# Side chains at the interface of a Fic minibinder

The target was the cell filamentation protein Fic from *Eubacterium maltosivorans*, possibly just one domain of it. Its site was mostly helical, with aromatic and aliphatic side chains interspersed with charged ones.

Target sequence: MVKNELLECLLREKEARHSNGVIYYYTQTKMAYNSNRFEGNRLSEDQVREIFLKNTILSSNNIPVDINDIIKTINHFNAFDYMLEIAREPLTEKVIKKFHFLLNRGTICEYTKDRIEAYINNQNMESILSEYAINILLEKYNTLIKKSLHNLIEFYMQFEMIHPFKEGNGKVGRLILFKECLNSGIMPFIIMKDFRLYYKREINDYEKKKRYLNEICLLSQDQYRTICKYFQII

Starting binder, 83 residues: MRRRRGFLEDNDELKILVEFARENGLIDEDADIDFFSESELRELWAKVRKALEDTDDEDAIKMLIKIENILDFLIFLIADDDR

Co-folded model of the target and the binder:
Amino acid sequence: MVKNELLECLLREKEARHSNGVIYYYTQTKMAYNSNRFEGNRLSEDQVREIFLKNTILSSNNIPVDINDIIKTINHFNAFDYMLEIAREPLTEKVIKKFHFLLNRGTICEYTKDRIEAYINNQNMESILSEYAINILLEKYNTLIKKSLHNLIEFYMQFEMIHPFKEGNGKVGRLILFKECLNSGIMPFIIMKDFRLYYKREINDYEKKKRYLNEICLLSQDQYRTICKYFQII
Amino acid sequence: MRRRRGFLEDNDELKILVEFARENGLIDEDADIDFFSESELRELWAKVRKALEDTDDEDAIKMLIKIENILDFLIFLIADDDR
Repeated sequence: MVKNELLECLLREKEARHSNGVIYYYTQTKMAYNSNRFEGNRLSEDQVREIFLKNTILSSNNIPVDINDIIKTINHFNAFDYMLEIAREPLTEKVIKKFHFLLNRGTICEYTKDRIEAYINNQNMESILSEYAINILLEKYNTLIKKSLHNLIEFYMQFEMIHPFKEGNGKVGRLILFKECLNSGIMPFIIMKDFRLYYKREINDYEKKKRYLNEICLLSQDQYRTICKYFQII
Repeated sequence: MRRRRGFLEDNDELKILVEFARENGLIDEDADIDFFSESELRELWAKVRKALEDTDDEDAIKMLIKIENILDFLIFLIADDDR
């Protein structure tokens, strides 16, 4: 079972700026890579690691790199750091909007449109109905005294179904999931980009989709636990 | 080298996963995955991904995903050491 040692280790390593080979570096780069790749980011894992370590991009002759992919990668690092800082705080609409804002800050789409309108849209949910649905979901979730992994996965699924933002909902949801694991004493995990491809027979049945997601989360949690053991955190 | 060998040798679940891979022809009977090069690990990773595409057995899928996760971490460790 996860103790306070993991969050304390992640925060300590973040502040000390430890080199590669620590859990913070592993988690930051793997989450940014996999989570952004779910949303169409084309950077390789090596490119993500190079950005994290050196603030440079590995050259790829004659293959253009979308600058939004680089920006979104850096944004994910910053959103993850914010998540660690507020990991033990209650989950609120303000936190959810802040995750979305940080994840989408400074993208090229923002620069090619009215900057004030783009900035406002980046901070707000898409509709009043979506915002209302999110607040109902949060109220129900926050009445739970002791949250289980099932409660976190249910929140994640309901968040994805509400779809409160124009884009980036999956990335926000995965940050929430990691945060709430830390806040609830549950071992967190990183969902790898390819897991959906392996359950290709099931699409429209909510209960079956929930079962598959639960299995993916448990497998990812076992992997992260193994990595934490390797780094001698647990 | 000790880091990588100790990781795999000290985990009973990993031994079960390696035997599953061996039984399903993903690695040779006498192969010792602790001594695989990055190239050999990536080759095995590709075989695991191919097997995931070809199987509908949910229990086999779980085992293959676990093997893929281990290979991904081993490749991460080698790439990290080379930088």

All structures and outcomes here are a model's predictions, plausible but never measured. Each step made one or more swaps in the binder and was compared with the current lead, the best design up to that point.

## The middle and end of the binder's fourth helix

Step 1 was p.Phe76Leu, replacing a ring that lay against the target's Tyr25, Tyr26, Lys30 and Arg49. The swap was predicted to be neutral, and the starting design remained the current lead. Leucine kept only Tyr26 and Arg49, though new target contacts from the binder's N-terminus may have compensated.

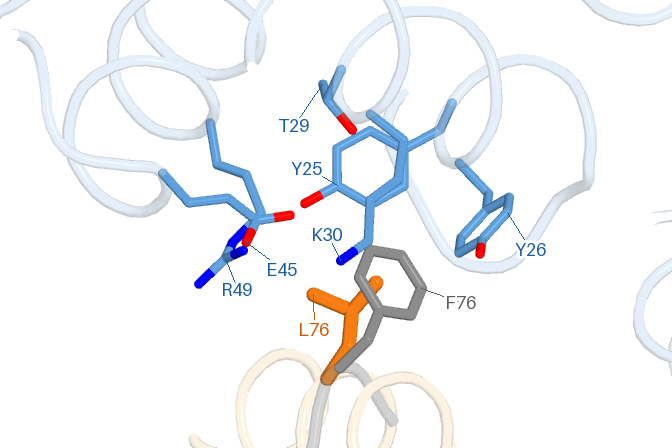
The p.Phe76Leu swap near target Tyr25, Tyr26, Lys30 and Arg49, with the old side chain gray, the new one orange and target residues blue. Here and below, any dashes link polar atoms that lie close in one sampled model; the text goes by what most predictions agree on, which may be fewer bonds.

Step 2, p.Asn69Leu, changed a residue that touched the target's Gln223 and made a backbone hydrogen bond with it. Predicted binding was stronger, and this became the current lead. Leucine preserved both interactions and also reached target Met192 and Phe195. That greasy patch probably suited a hydrocarbon better than a polar amide.

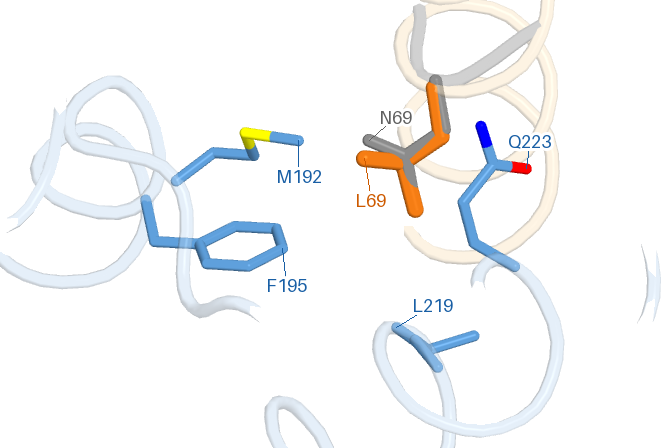
The p.Asn69Leu swap with target Met192, Phe195, Leu219 and Gln223.

Step 3 applied p.Phe76Leu to this new background, where the ring touched target Tyr25, Tyr26 and Lys30. The predicted effect was strongly negative, so phenylalanine stayed. Leucine again met only Tyr26 and Arg49, and binder Glu53 lost a backbone hydrogen bond to target Lys200. The local contacts did not explain the difference from step 1, although the N-terminal gains did not recur.

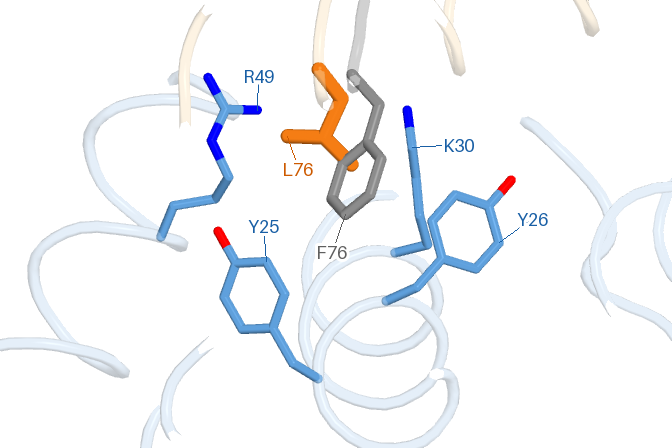
The p.Phe76Leu swap beside target Tyr25, Tyr26, Lys30 and Arg49.

## The start of the fourth helix

In step 4, p.Lys62Arg replaced a lysine that only grazed target Tyr198 and Glu215. It was predicted to be beneficial and was carried forward. Arginine formed a salt bridge with Glu215, plausibly helped by its longer reach and broad guanidinium group. Binder Glu68 and Arg83 also gained salt bridges, to target Lys193 and Glu50, while contacts with target Phe195 slipped.

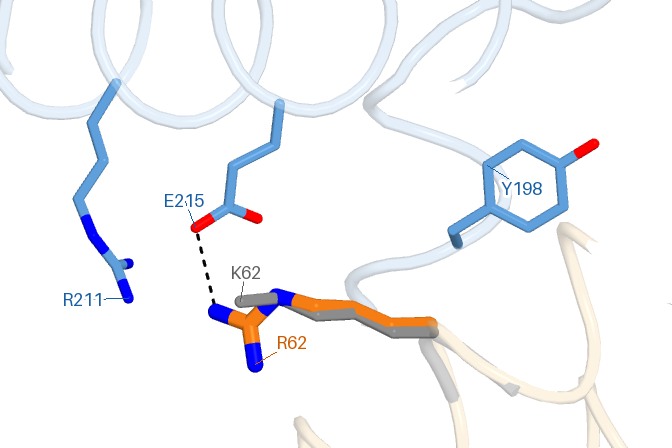
The p.Lys62Arg swap with target Tyr198, Arg211 and Glu215.

## Along the binder's contact face

Step 5 combined p.Arg49Pro + p.Leu69Phe + p.Phe76Arg. Binder Arg49 had sat near the target's like-charged Lys193, Leu69 against Met192 and Gln223, and Phe76 against Tyr25, Tyr26 and Lys30. Predicted binding was much weaker, and the set was dropped. The binder shifted, Pro49 made no lasting contact, and Phe69 left Met192 for target Thr226 and Ile227. Arg76 paired with target Glu45 but sat close to positive Lys30 and Arg49. Repulsion there, or proline disturbing the third helix, could have contributed.

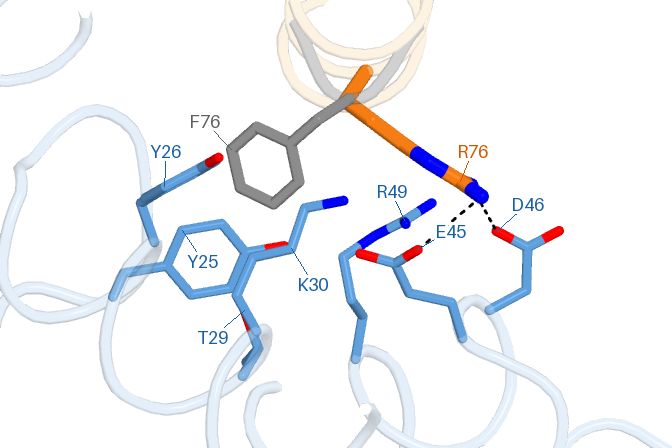
The p.Phe76Arg swap among target Tyr25, Tyr26, Lys30, Glu45 and Arg49.

Step 6 was p.Arg2Leu + p.Asp54Ser + p.Asp72Asn. Binder Arg2 had a backbone hydrogen bond with target Tyr230, Asp54 brushed Lys200, and Asp72 formed a salt bridge with Lys30 near the like-charged Glu45. The combination was predicted to be deleterious and was not kept. Leu2 had no steady partner, Ser54 still brushed Lys200, and Asn72 only hydrogen-bonded to Lys30. Losing that charge pair may have outweighed relief from Glu45, but the swap was never isolated.

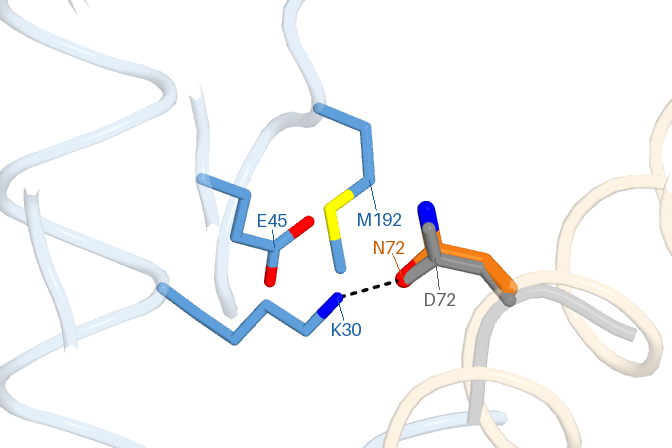
The p.Asp72Asn swap with target Lys30, Glu45 and Met192.

Step 7 brought together p.Asp54Gly + p.Glu68Lys + p.Leu69Ala. Binder Asp54 had skimmed target Lys200, Glu68 had paired with Lys193 and hydrogen-bonded to Tyr198, and Leu69 had touched Met192 and Gln223. With a strongly negative predicted effect, the set was discarded. Gly54 made no steady contact, Lys68 paired with target Asp194 instead, and Ala69 retained only Gln223. Alanine was probably too short to cover Met192, though all three swaps remained suspects.

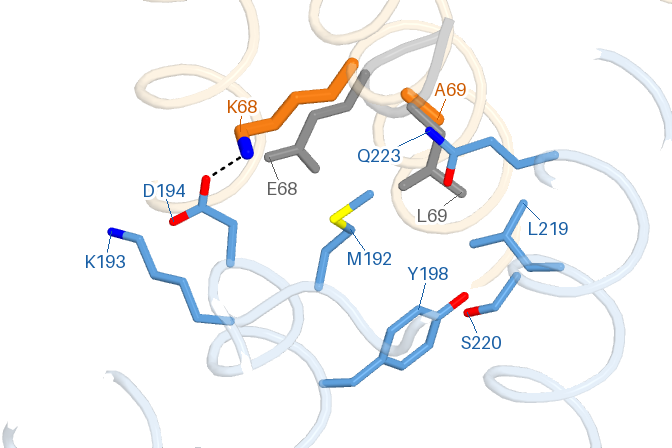
The p.Leu69Ala and p.Glu68Lys swaps near target Met192, Lys193, Asp194, Tyr198 and Gln223.

## Around the binder's positions 69, 73 and 76

Step 8, p.Phe73Tyr, added a hydroxyl to a ring nestled among target Tyr26, Ile227, Tyr230 and Phe231. This was predicted to be highly deleterious, and the current lead stood. The variant could not be placed reliably, so its contacts were unknown. The largely nonpolar pocket may have offered the hydroxyl neither room nor a partner.

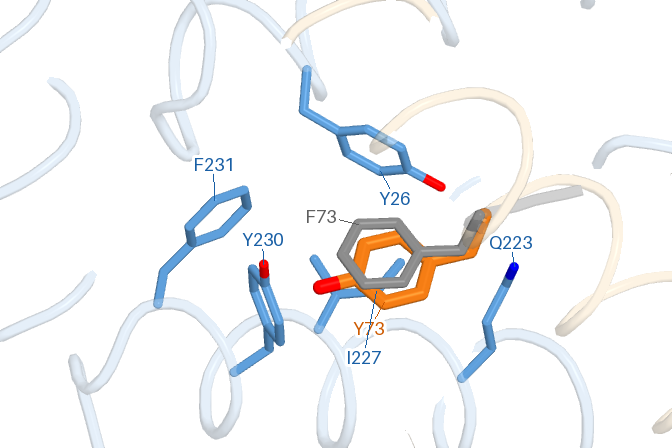
The p.Phe73Tyr variant overlaid on the earlier design's pose, with target Tyr26, Ile227, Tyr230 and Phe231.

Step 9 tried p.Leu69Thr, where leucine touched target Met192 and Gln223. Predicted binding became far weaker, so leucine was retained. Threonine hydrogen-bonded to Gln223 but missed Met192, and salt bridges rearranged elsewhere. A short polar side chain apparently could not replace the hydrophobic contact.

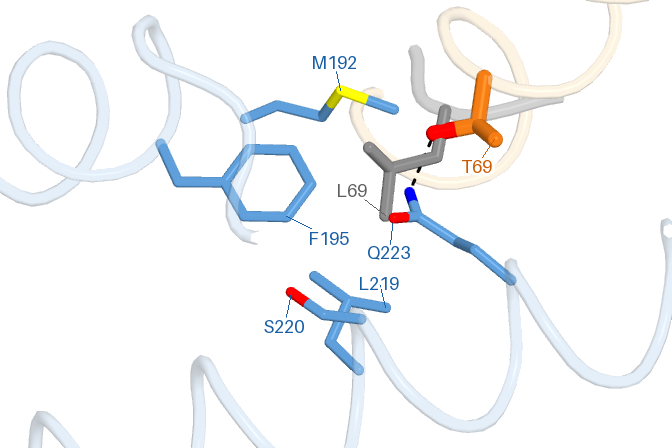
The p.Leu69Thr swap with target Met192, Phe195, Leu219 and Gln223.

Step 10 was p.Phe7Trp + p.Phe76Asn + p.Ala79Gly. Binder Phe7 had rested on target Thr226 and Tyr230, Phe76 had met Tyr25, Tyr26 and Lys30, and Ala79 had lightly touched Arg49. The predicted effect was sharply negative, and none was adopted. No dependable binding arrangement emerged. A bulkier ring at 7, a lost ring at 76 and a helix-loosening glycine were all possible causes.

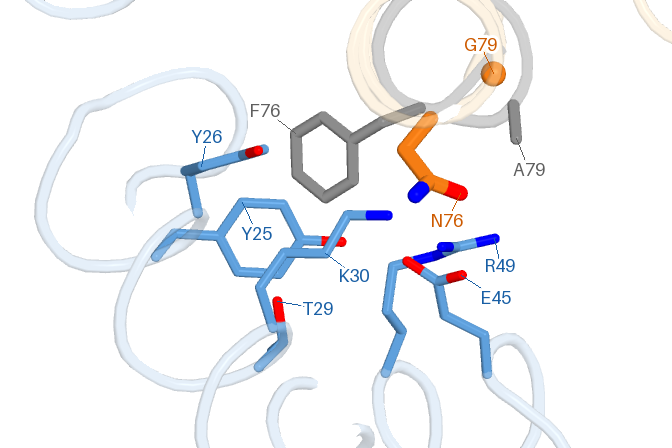
The p.Phe76Asn and p.Ala79Gly swaps overlaid on the earlier design's pose, near target Tyr25, Tyr26, Lys30 and Arg49.

Step 11 joined p.Glu58Gln + p.Leu69Ile + p.Phe73Tyr. Binder Glu58 had formed a salt bridge with target Arg211, Leu69 had contacted Met192 and Gln223, and Phe73 had occupied the pocket by Tyr26 and Phe231. Predicted binding was again much weaker, leaving the current lead in place. The binder's placement was uncertain, as in step 8, so Tyr73 alone could have been enough.

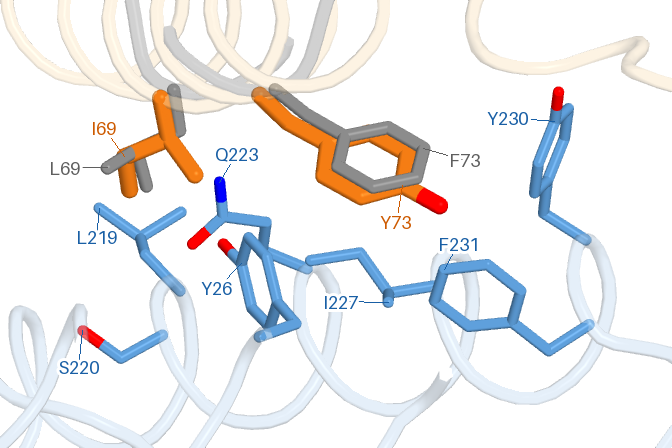
The p.Phe73Tyr and p.Leu69Ile swaps overlaid on the earlier design's pose, with target Tyr26, Gln223, Ile227, Tyr230 and Phe231.

Step 12 tested p.Leu69Ile alone, at the contact with target Met192 and Gln223. It was predicted to be strongly deleterious and was set aside. Isoleucine touched target Phe195 and Gln223 but lost Met192 and the backbone hydrogen bond. Since the two residues are isomers, shape was the likely issue: isoleucine, like threonine, branches right beside the backbone.

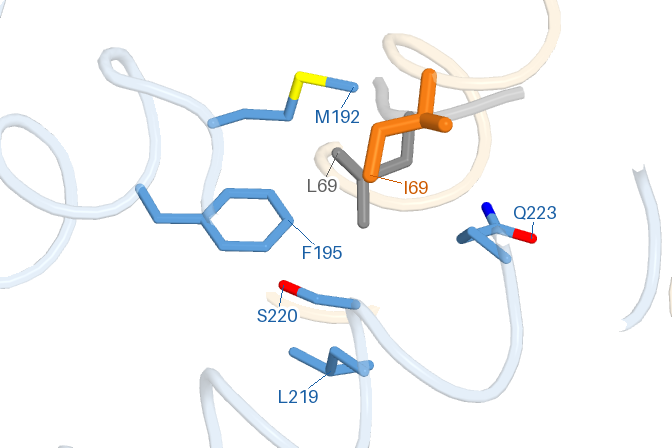
The p.Leu69Ile swap with target Met192, Phe195, Leu219 and Gln223.

## The target surface from Met192 to Tyr199

Step 13 was p.Glu58Pro + p.Ile61Ser + p.Glu68Phe. Binder Glu58 had paired with target Arg211, Ile61 had leaned on Tyr198 and Tyr199, and Glu68 had engaged Lys193 and Tyr198. The predicted effect was positive, making this the current lead. The binder shifted, leaving Pro58 without steady contact and Ser61 touching only Tyr198. Phe68 lay across target Met192, Asp194 and Phe195, while binder Arg49 gained a salt bridge with Asp194. Wider hydrophobic coverage was a plausible reason, but no swap could be credited alone.

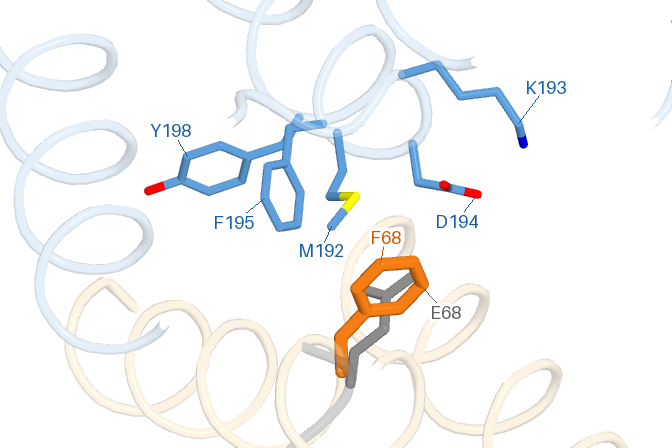
The p.Glu68Phe swap with target Met192, Lys193, Asp194, Phe195 and Tyr198.

Step 14, p.Ile65Leu, altered a side chain seated among target Phe195, Tyr198 and Leu219. Predicted binding was weaker, and isoleucine stayed. Leucine held only Tyr198, and binder Phe68 lost target Met192. Here, branching near the backbone seemed to fit better.

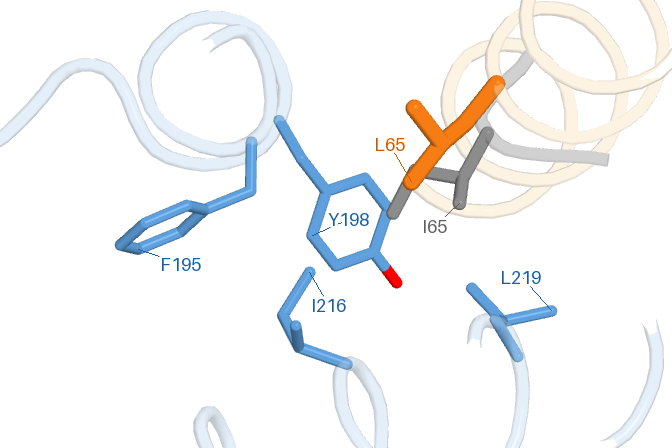
The p.Ile65Leu swap with target Phe195, Tyr198, Ile216 and Leu219.

Step 15 revisited p.Leu69Ile, with leucine now touching target Met192, Phe195, Leu219 and Gln223. The predicted effect was strongly negative, and the swap was rejected. Isoleucine lost Met192, Leu219 and the backbone hydrogen bond to Gln223, again suggesting a shape mismatch.

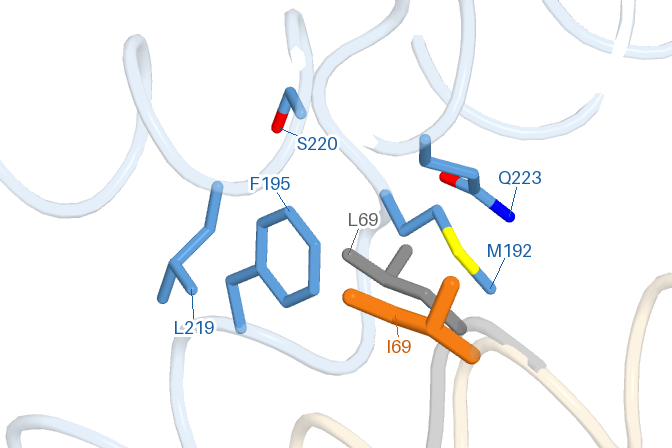
The p.Leu69Ile swap beside target Met192, Phe195, Leu219 and Gln223.

## The whole interface

The best design came from step 13 and carried p.Glu58Pro + p.Ile61Ser + p.Lys62Arg + p.Glu68Phe + p.Asn69Leu. Its predicted binding was far stronger than the starting design's, with a confidently modelled interface.

Final binder: MRRRRGFLEDNDELKILVEFARENGLIDEDADIDFFSESELRELWAKVRKALEDTDDPDASRMLIKIFLILDFLIFLIADDDR

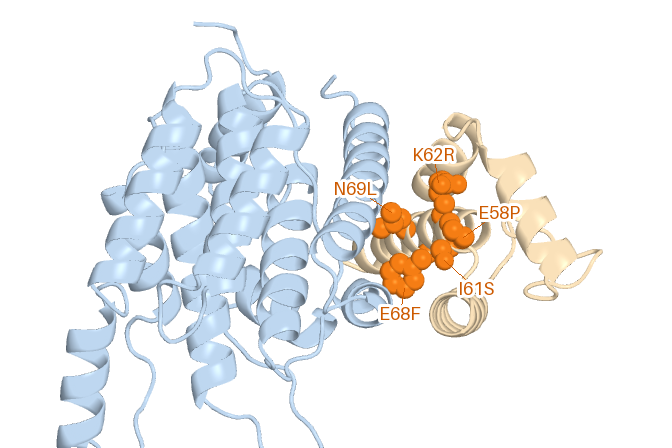
The final complex, with the target pale blue, the binder pale orange and side chains that differ from the start as orange spheres.

The predictions favored a closely fitted hydrophobic face on the binder's fourth helix. That meant leucine at 69 against target Met192, Phe195, Leu219 and Gln223, isoleucine at 65 against Phe195, Tyr198 and Leu219, and phenylalanine at 73 among Tyr26, Ile227, Tyr230 and Phe231. Phenylalanine was also the safer choice at 76, beside target Tyr25 and Tyr26, while arginine at 62 suited Glu215. Support for binder Phe68 over target Met192 and Phe195, and for Asp72 opposite Lys30, came only from combined swaps.

The predictions disfavored a hydroxyl on the ring at 73, polar or β-branched residues at 69, and leucine at 65. At positions 65 and 69, being hydrophobic was not enough, and the side chain's shape appeared to matter too.